The target is the bleomycin resistance protein, which protects bacteria by sequestering the antibiotic bleomycin. The site considered here is made largely of loops, with parts of helices and strands alongside, and the binder is a nanobody of 112 residues.

Target sequence: MDYQTVIPEFVVSNIEKSRHFYCDLLGFSVEYERPEEKFLFLSLEDCQLMLEEGSAEELAQLTYPFGRGVNISFGIEDVPQLHQKLLEADYPIHRPLTKREFRVGDSFIYPHEFAILDPDGYFLRFSE

Starting nanobody: EVQLVESGGGLVQAGGSLRLSCVASGIIIELYIMAWYRQPPGNERDWVATIDREGTEYADSVKGRFTVSRDNAKNTLYLQMNSLEPEDTATYYCWDQHNMIWGQGTLVTVSS

Residues are numbered sequentially along each chain, not by an antibody scheme. The structures and binding effects described, however plausible, are computed rather than measured.

At the start, CDR1 and CDR2 meet the target loop bearing Tyr64, Pro65 and Arg68. CDR3 reaches target Lys17, Tyr64, Tyr91, Pro92 and Leu117 to Pro119, while the framework touches the stretch from Leu87 to His94. Each round edits the working design, meaning the best nanobody so far.

## Round 1: position 54

What does leucine in place of Glu54, in CDR2, do to binding?

It leaves predicted binding about the same, and Glu54 stays. The glutamate forms a salt bridge with target Arg68. Leucine gives up the charge but still lies against Arg68 and also reaches target Pro65, so nonpolar contact may offset the loss.

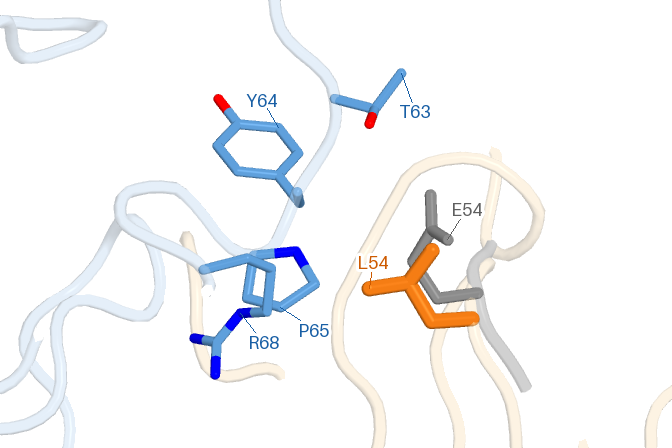
Leucine in place of Glu54, with the old side chain gray, the new one orange, and target Thr63, Tyr64, Pro65 and Arg68 blue. Only one of the repeated predictions is pictured each time, with dashes for its possible hydrogen bonds; the description keeps to bonds found in a majority of the models.

## Round 2: positions 52 and 54

Could leucine in place of Asp52 and valine in place of Glu54, both in CDR2, boost binding?

No, they are predicted to reduce it and are dropped. Asp52 rests on target Pro65 and Glu54 pairs with target Arg68, but the variant cannot be placed reliably. Removing both acids near a positive arginine may cost more than removing one.

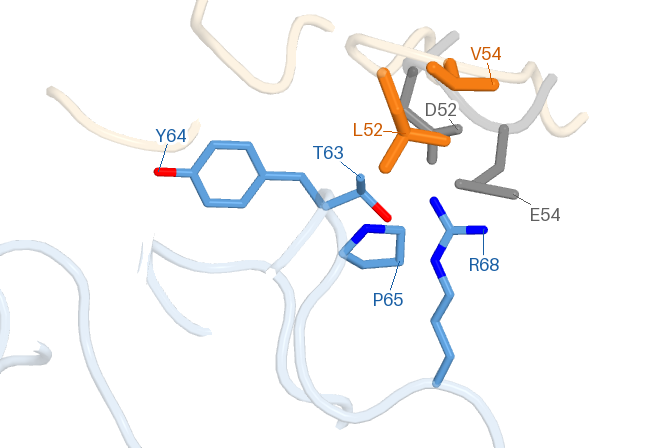
Leucine in place of Asp52 and valine in place of Glu54, with target Tyr64, Pro65 and Arg68.

## Round 3: positions 32 and 33

Is a CDR1 variant with serine in place of Tyr32 and valine in place of Ile33 worth pursuing?

No, its predicted binding is far worse. Both original residues touch target Tyr64, and Ile33 also meets target Pro65. Shrinking both may leave that loop poorly covered, though there is no dependable model of the complex and neither edit can be blamed alone.

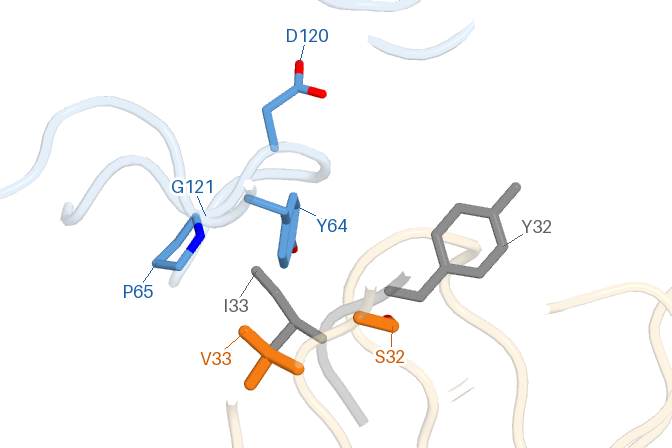
Serine in place of Tyr32 and valine in place of Ile33, with target Tyr64, Pro65, Asp120 and Gly121.

## Round 4: position 98

Does glycine in place of His98, in CDR3, make a stronger binder?

No, it is predicted to make a far weaker one. His98 hydrogen-bonds to target Lys17 and Tyr64 and leans on the tyrosine. The variant has no clear binding position, perhaps because glycine both removes the side chain and makes the loop more flexible.

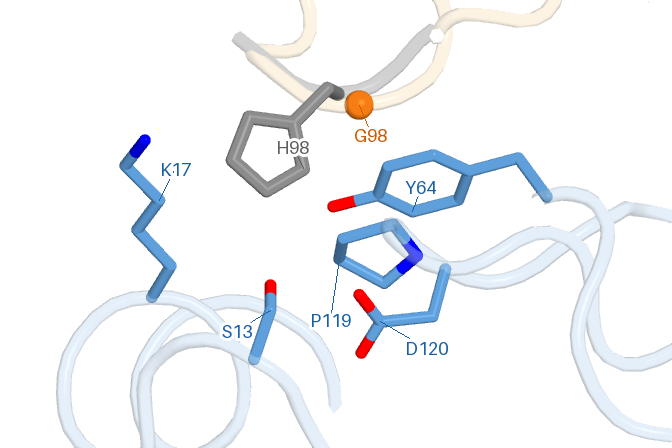
Glycine in place of His98, with target Lys17, Tyr64 and Pro119.

## Round 5: positions 97 and 98

With tyrosine in place of Gln97 and asparagine in place of His98, both in CDR3, does the nanobody hold on as well as before?

Yes, it is predicted to hold on better, and it becomes the working design. Gln97 hydrogen-bonds to target Tyr91 and the backbone of Leu117 and Asp118. Tyrosine trades those bonds for packing against target Pro92 while still touching Leu117. Asn98 keeps the backbone bond to target Lys17 and the contact with Tyr64, and bonds to the backbone of target Pro119.

Elsewhere, binder Tyr37 gains a hydrogen bond to the backbone of target Ile93, and binder Asn99 loses its bond to Lys17. An aromatic ring plausibly suits the nonpolar leucine and proline, but the gain belongs to the pair of edits.

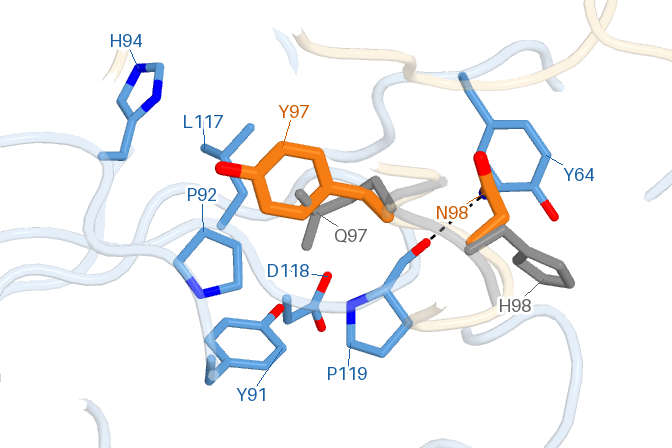
Tyrosine in place of Gln97 and asparagine in place of His98, with target Tyr64, Tyr91, Pro92, Leu117 and Pro119.

## Round 6: position 97

What does proline in place of Tyr97 do to binding?

It greatly impairs predicted binding. The ring that covers target Pro92 and Leu117 is gone, and no trustworthy arrangement emerges. Proline also restricts the backbone, which may distort CDR3.

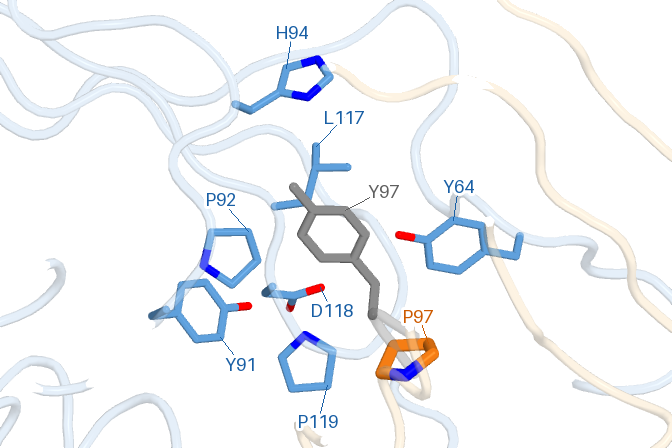
Proline in place of Tyr97, with target Tyr91, Pro92 and Leu117.

## Round 7: positions 31 and 95

Could valine in place of Leu31 in CDR1, with methionine in place of Trp95 in CDR3, boost binding?

No, computed binding falls sharply, and the variant's placement is uncertain. Leu31 only grazes target Tyr64, whereas Trp95 lies against target Tyr91 and Pro92. Losing that broad ring is the likelier cause, although this round does not separate the edits.

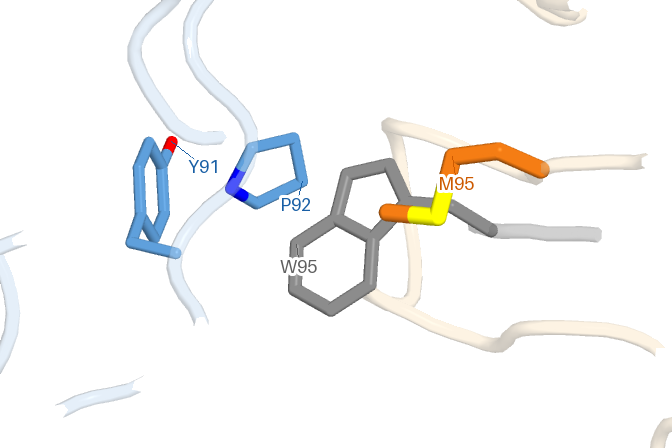
Methionine in place of Trp95, with target Tyr91 and Pro92.

## Round 8: positions 33 and 98

Is the variant with leucine in place of Ile33 and alanine in place of Asn98 worth pursuing?

Not for binding, which is predicted to stay about level, so the working design stands. Leu33 keeps contact with target Tyr64 but not Pro65, and Ala98 retains only the backbone bond to target Lys17. New contacts may compensate: binder Tyr97 reaches target Pro119, and binder Asn99 bonds to Lys17 again.

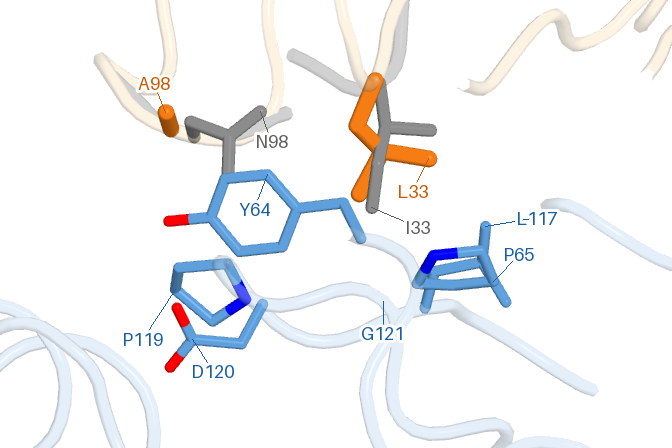
Leucine in place of Ile33 and alanine in place of Asn98, with target Tyr64, Pro65 and Pro119.

## Round 9: position 97

Does aspartate in place of Tyr97 make a stronger binder?

No, it is expected to be much weaker, and its contacts cannot be assigned with confidence. A short, charged side chain is costly to shield from water and probably suits target Pro92 and Leu117 poorly compared with the tyrosine ring.

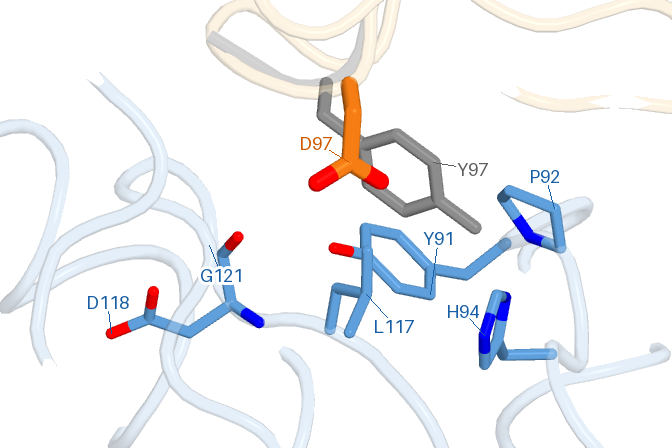
Aspartate in place of Tyr97, laid onto the earlier design's pose, with target Pro92, Leu117 and Asp118.

## Round 10: position 95

With phenylalanine in place of Trp95, does the nanobody hold on as well as before?

No, it is predicted to hold on far less well, with no convincing fit to the target. An aromatic ring alone appears insufficient against target Tyr91 and Pro92, which may need tryptophan's larger surface.

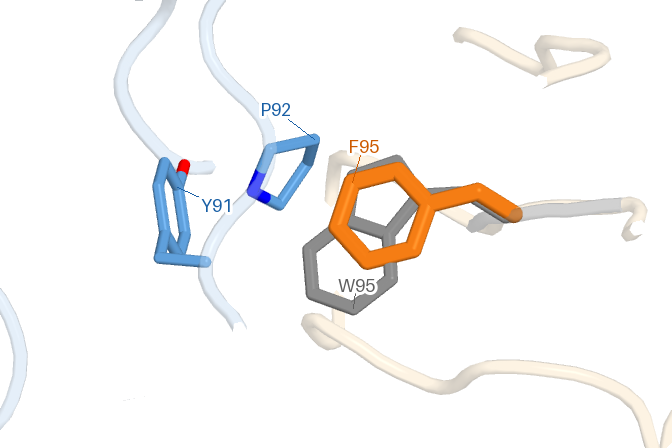
Phenylalanine in place of Trp95, laid onto the earlier design's pose, with target Tyr91 and Pro92.

## Round 11: position 57

What does leucine in place of Glu57, in CDR2, do to binding?

It impairs modelled binding, so Glu57 stays. In the working design, this glutamate forms a salt bridge with target Arg95, while leucine finds no lasting contact. A new hydrogen bond from binder Asn98 to target Tyr64 apparently does not repay the loss.

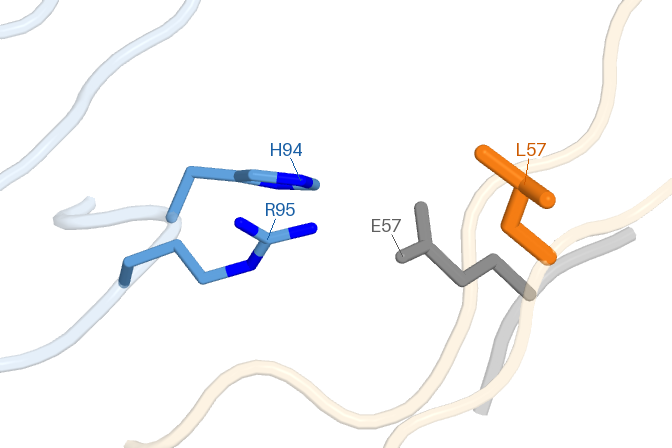
Leucine in place of Glu57, with target His94 and Arg95.

## Round 12: position 32

Could asparagine in place of Tyr32, in CDR1, boost binding?

Yes, predicted binding improves, and the edit is carried forward. Tyr32 rests against target Tyr64, which asparagine only brushes, and binder Tyr37 loses its bond to target Ile93. These contacts do not explain the gain.

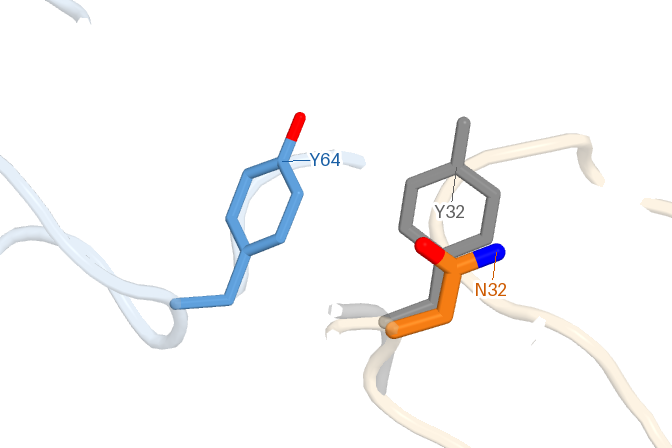
Asparagine in place of Tyr32, with target Tyr64.

## Round 13: position 33

Is leucine in place of Ile33 worth pursuing as a single edit?

Yes, it is predicted to bind better and joins the working design. Like isoleucine, leucine here covers target Tyr64 and Pro65. Binder Asp52 gains a salt bridge to target Arg68, and binder Asn99 regains its bond to target Lys17. Meanwhile, binder Glu57, Tyr97 and Met100 lose contact with target Arg95, Pro92 and Lys17, respectively.

Leucine's different branching may let the loops settle more favorably. In round 8 it comes with Ala98 and Tyr32, either of which could mask a benefit.

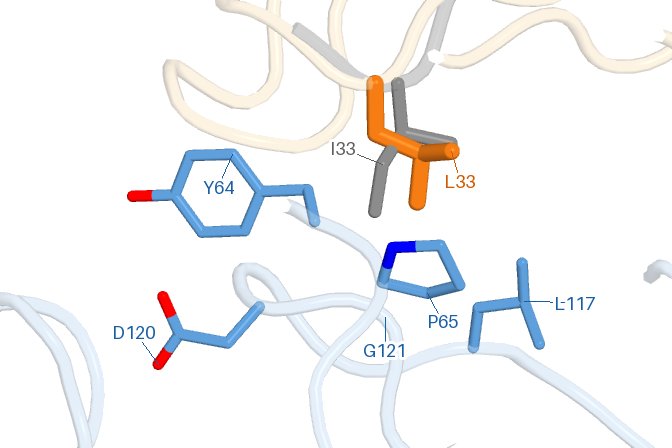
Leucine in place of Ile33, with target Tyr64, Pro65 and Leu117.

## Round 14: position 31

Does serine in place of Leu31, in CDR1, make a stronger binder?

No, it is predicted to bind about as well, and Leu31 stays. Either residue merely skims target Tyr64, suggesting a peripheral position. Binder Tyr97 recovers target Pro92, while binder Asn99 loses its bond to target Lys17.

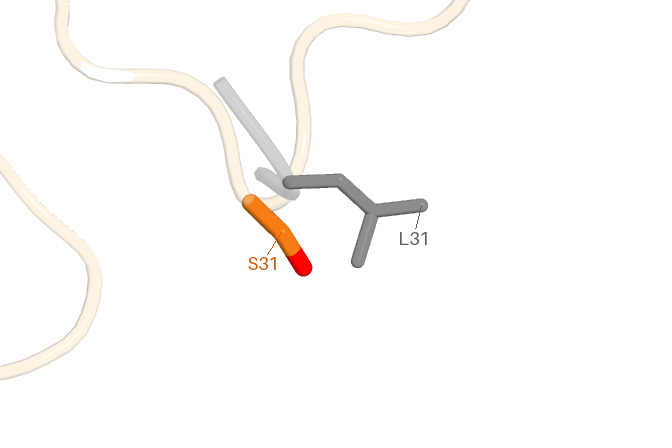
Serine in place of Leu31, with no target residue close enough to be drawn.

## Round 15: positions 97 and 98

With serine in place of Tyr97 and tyrosine in place of Asn98, does the nanobody hold on as well as before?

No, its predicted hold is far weaker, and no reliable complex results. Tyr97 covers target Leu117, while Asn98 meets target Lys17, Tyr64 and Pro119. Serine may be too small for the first role, or tyrosine too bulky for the second.

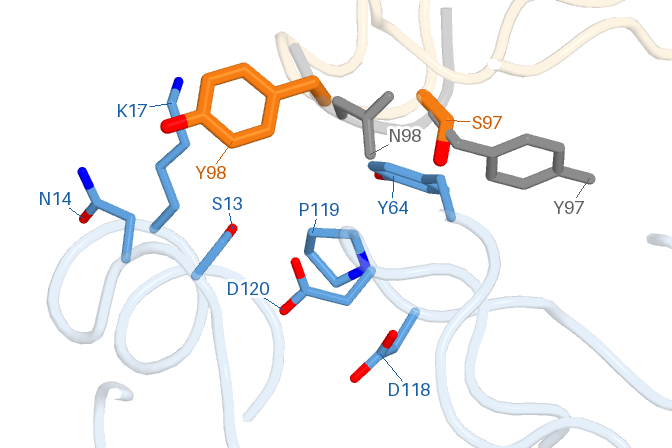
Serine in place of Tyr97 and tyrosine in place of Asn98, with target Lys17, Tyr64, Asp118 and Pro119.

## Round 16: position 52

What does glutamate in place of Asp52, in CDR2, do to binding?

It leaves computed binding essentially unchanged, and Asp52 stays. The longer acid keeps the salt bridge to target Arg68 and the contact with Pro65, which may be what counts. It loses target Tyr64, while binder Tyr97 regains target Pro92.

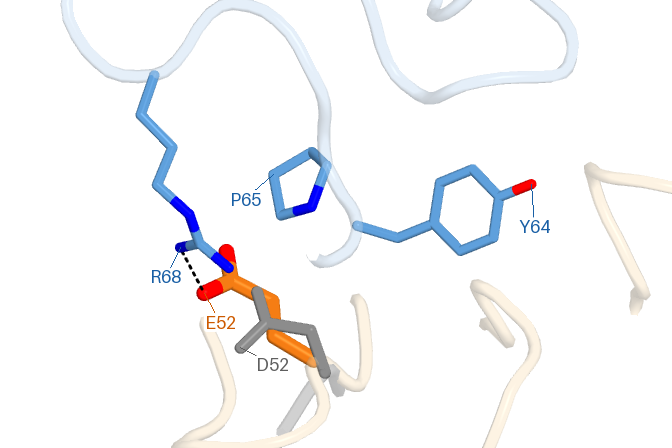
Glutamate in place of Asp52, with target Tyr64, Pro65 and Arg68.

## What the target wants

The best design is that of round 13, with asparagine in place of Tyr32, leucine in place of Ile33, tyrosine in place of Gln97 and asparagine in place of His98. It is predicted to bind far better than the start, through a confidently modelled interface.

Final nanobody: EVQLVESGGGLVQAGGSLRLSCVASGIIIELNLMAWYRQPPGNERDWVATIDREGTEYADSVKGRFTVSRDNAKNTLYLQMNSLEPEDTATYYCWDYNNMIWGQGTLVTVSS

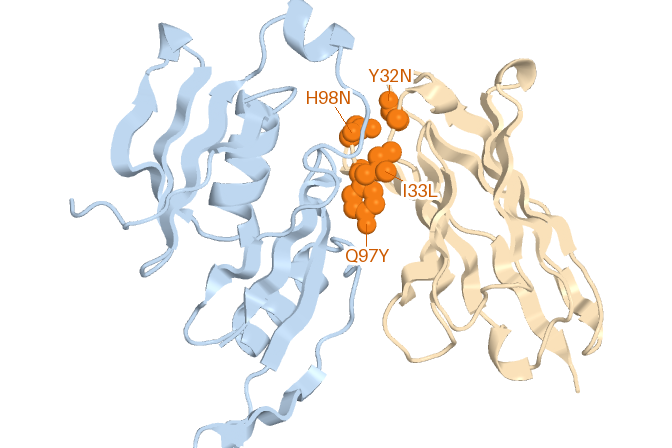
The whole final complex, with the target pale blue, the binder pale orange and side chains that differ from the start as orange spheres.

The predictions favor a CDR3 that covers the target's nonpolar surface with large side chains: Trp95 on target Tyr91 and Pro92, Tyr97 on target Leu117, and the untested Met100 on target Phe21, Tyr91 and Pro119. Binder position 98 bonds to target Lys17 through its backbone, and asparagine there adds a bond to Pro119, though alanine is tolerated alongside Leu33.

Against target Tyr64 and Pro65, they favor leucine at binder position 33, with asparagine preferred to tyrosine at 32. Near target Arg68, either acid serves at binder position 52, and 54 accepts glutamate or leucine. The framework, never edited, sets Tyr37 and Trp102 on target Pro92, Trp47 on target His94, and Arg45 in a salt bridge with target Asp90.

The predictions argue against shrinking binder Trp95, placing proline or aspartate at 97, or placing glycine at 98. They also disfavor serine at 97 with tyrosine at 98, serine at 32 with valine at 33, and removing the acids at 52 and 54 together. Leucine at 57 is unfavorable where tried, although the best design does without that position's salt bridge.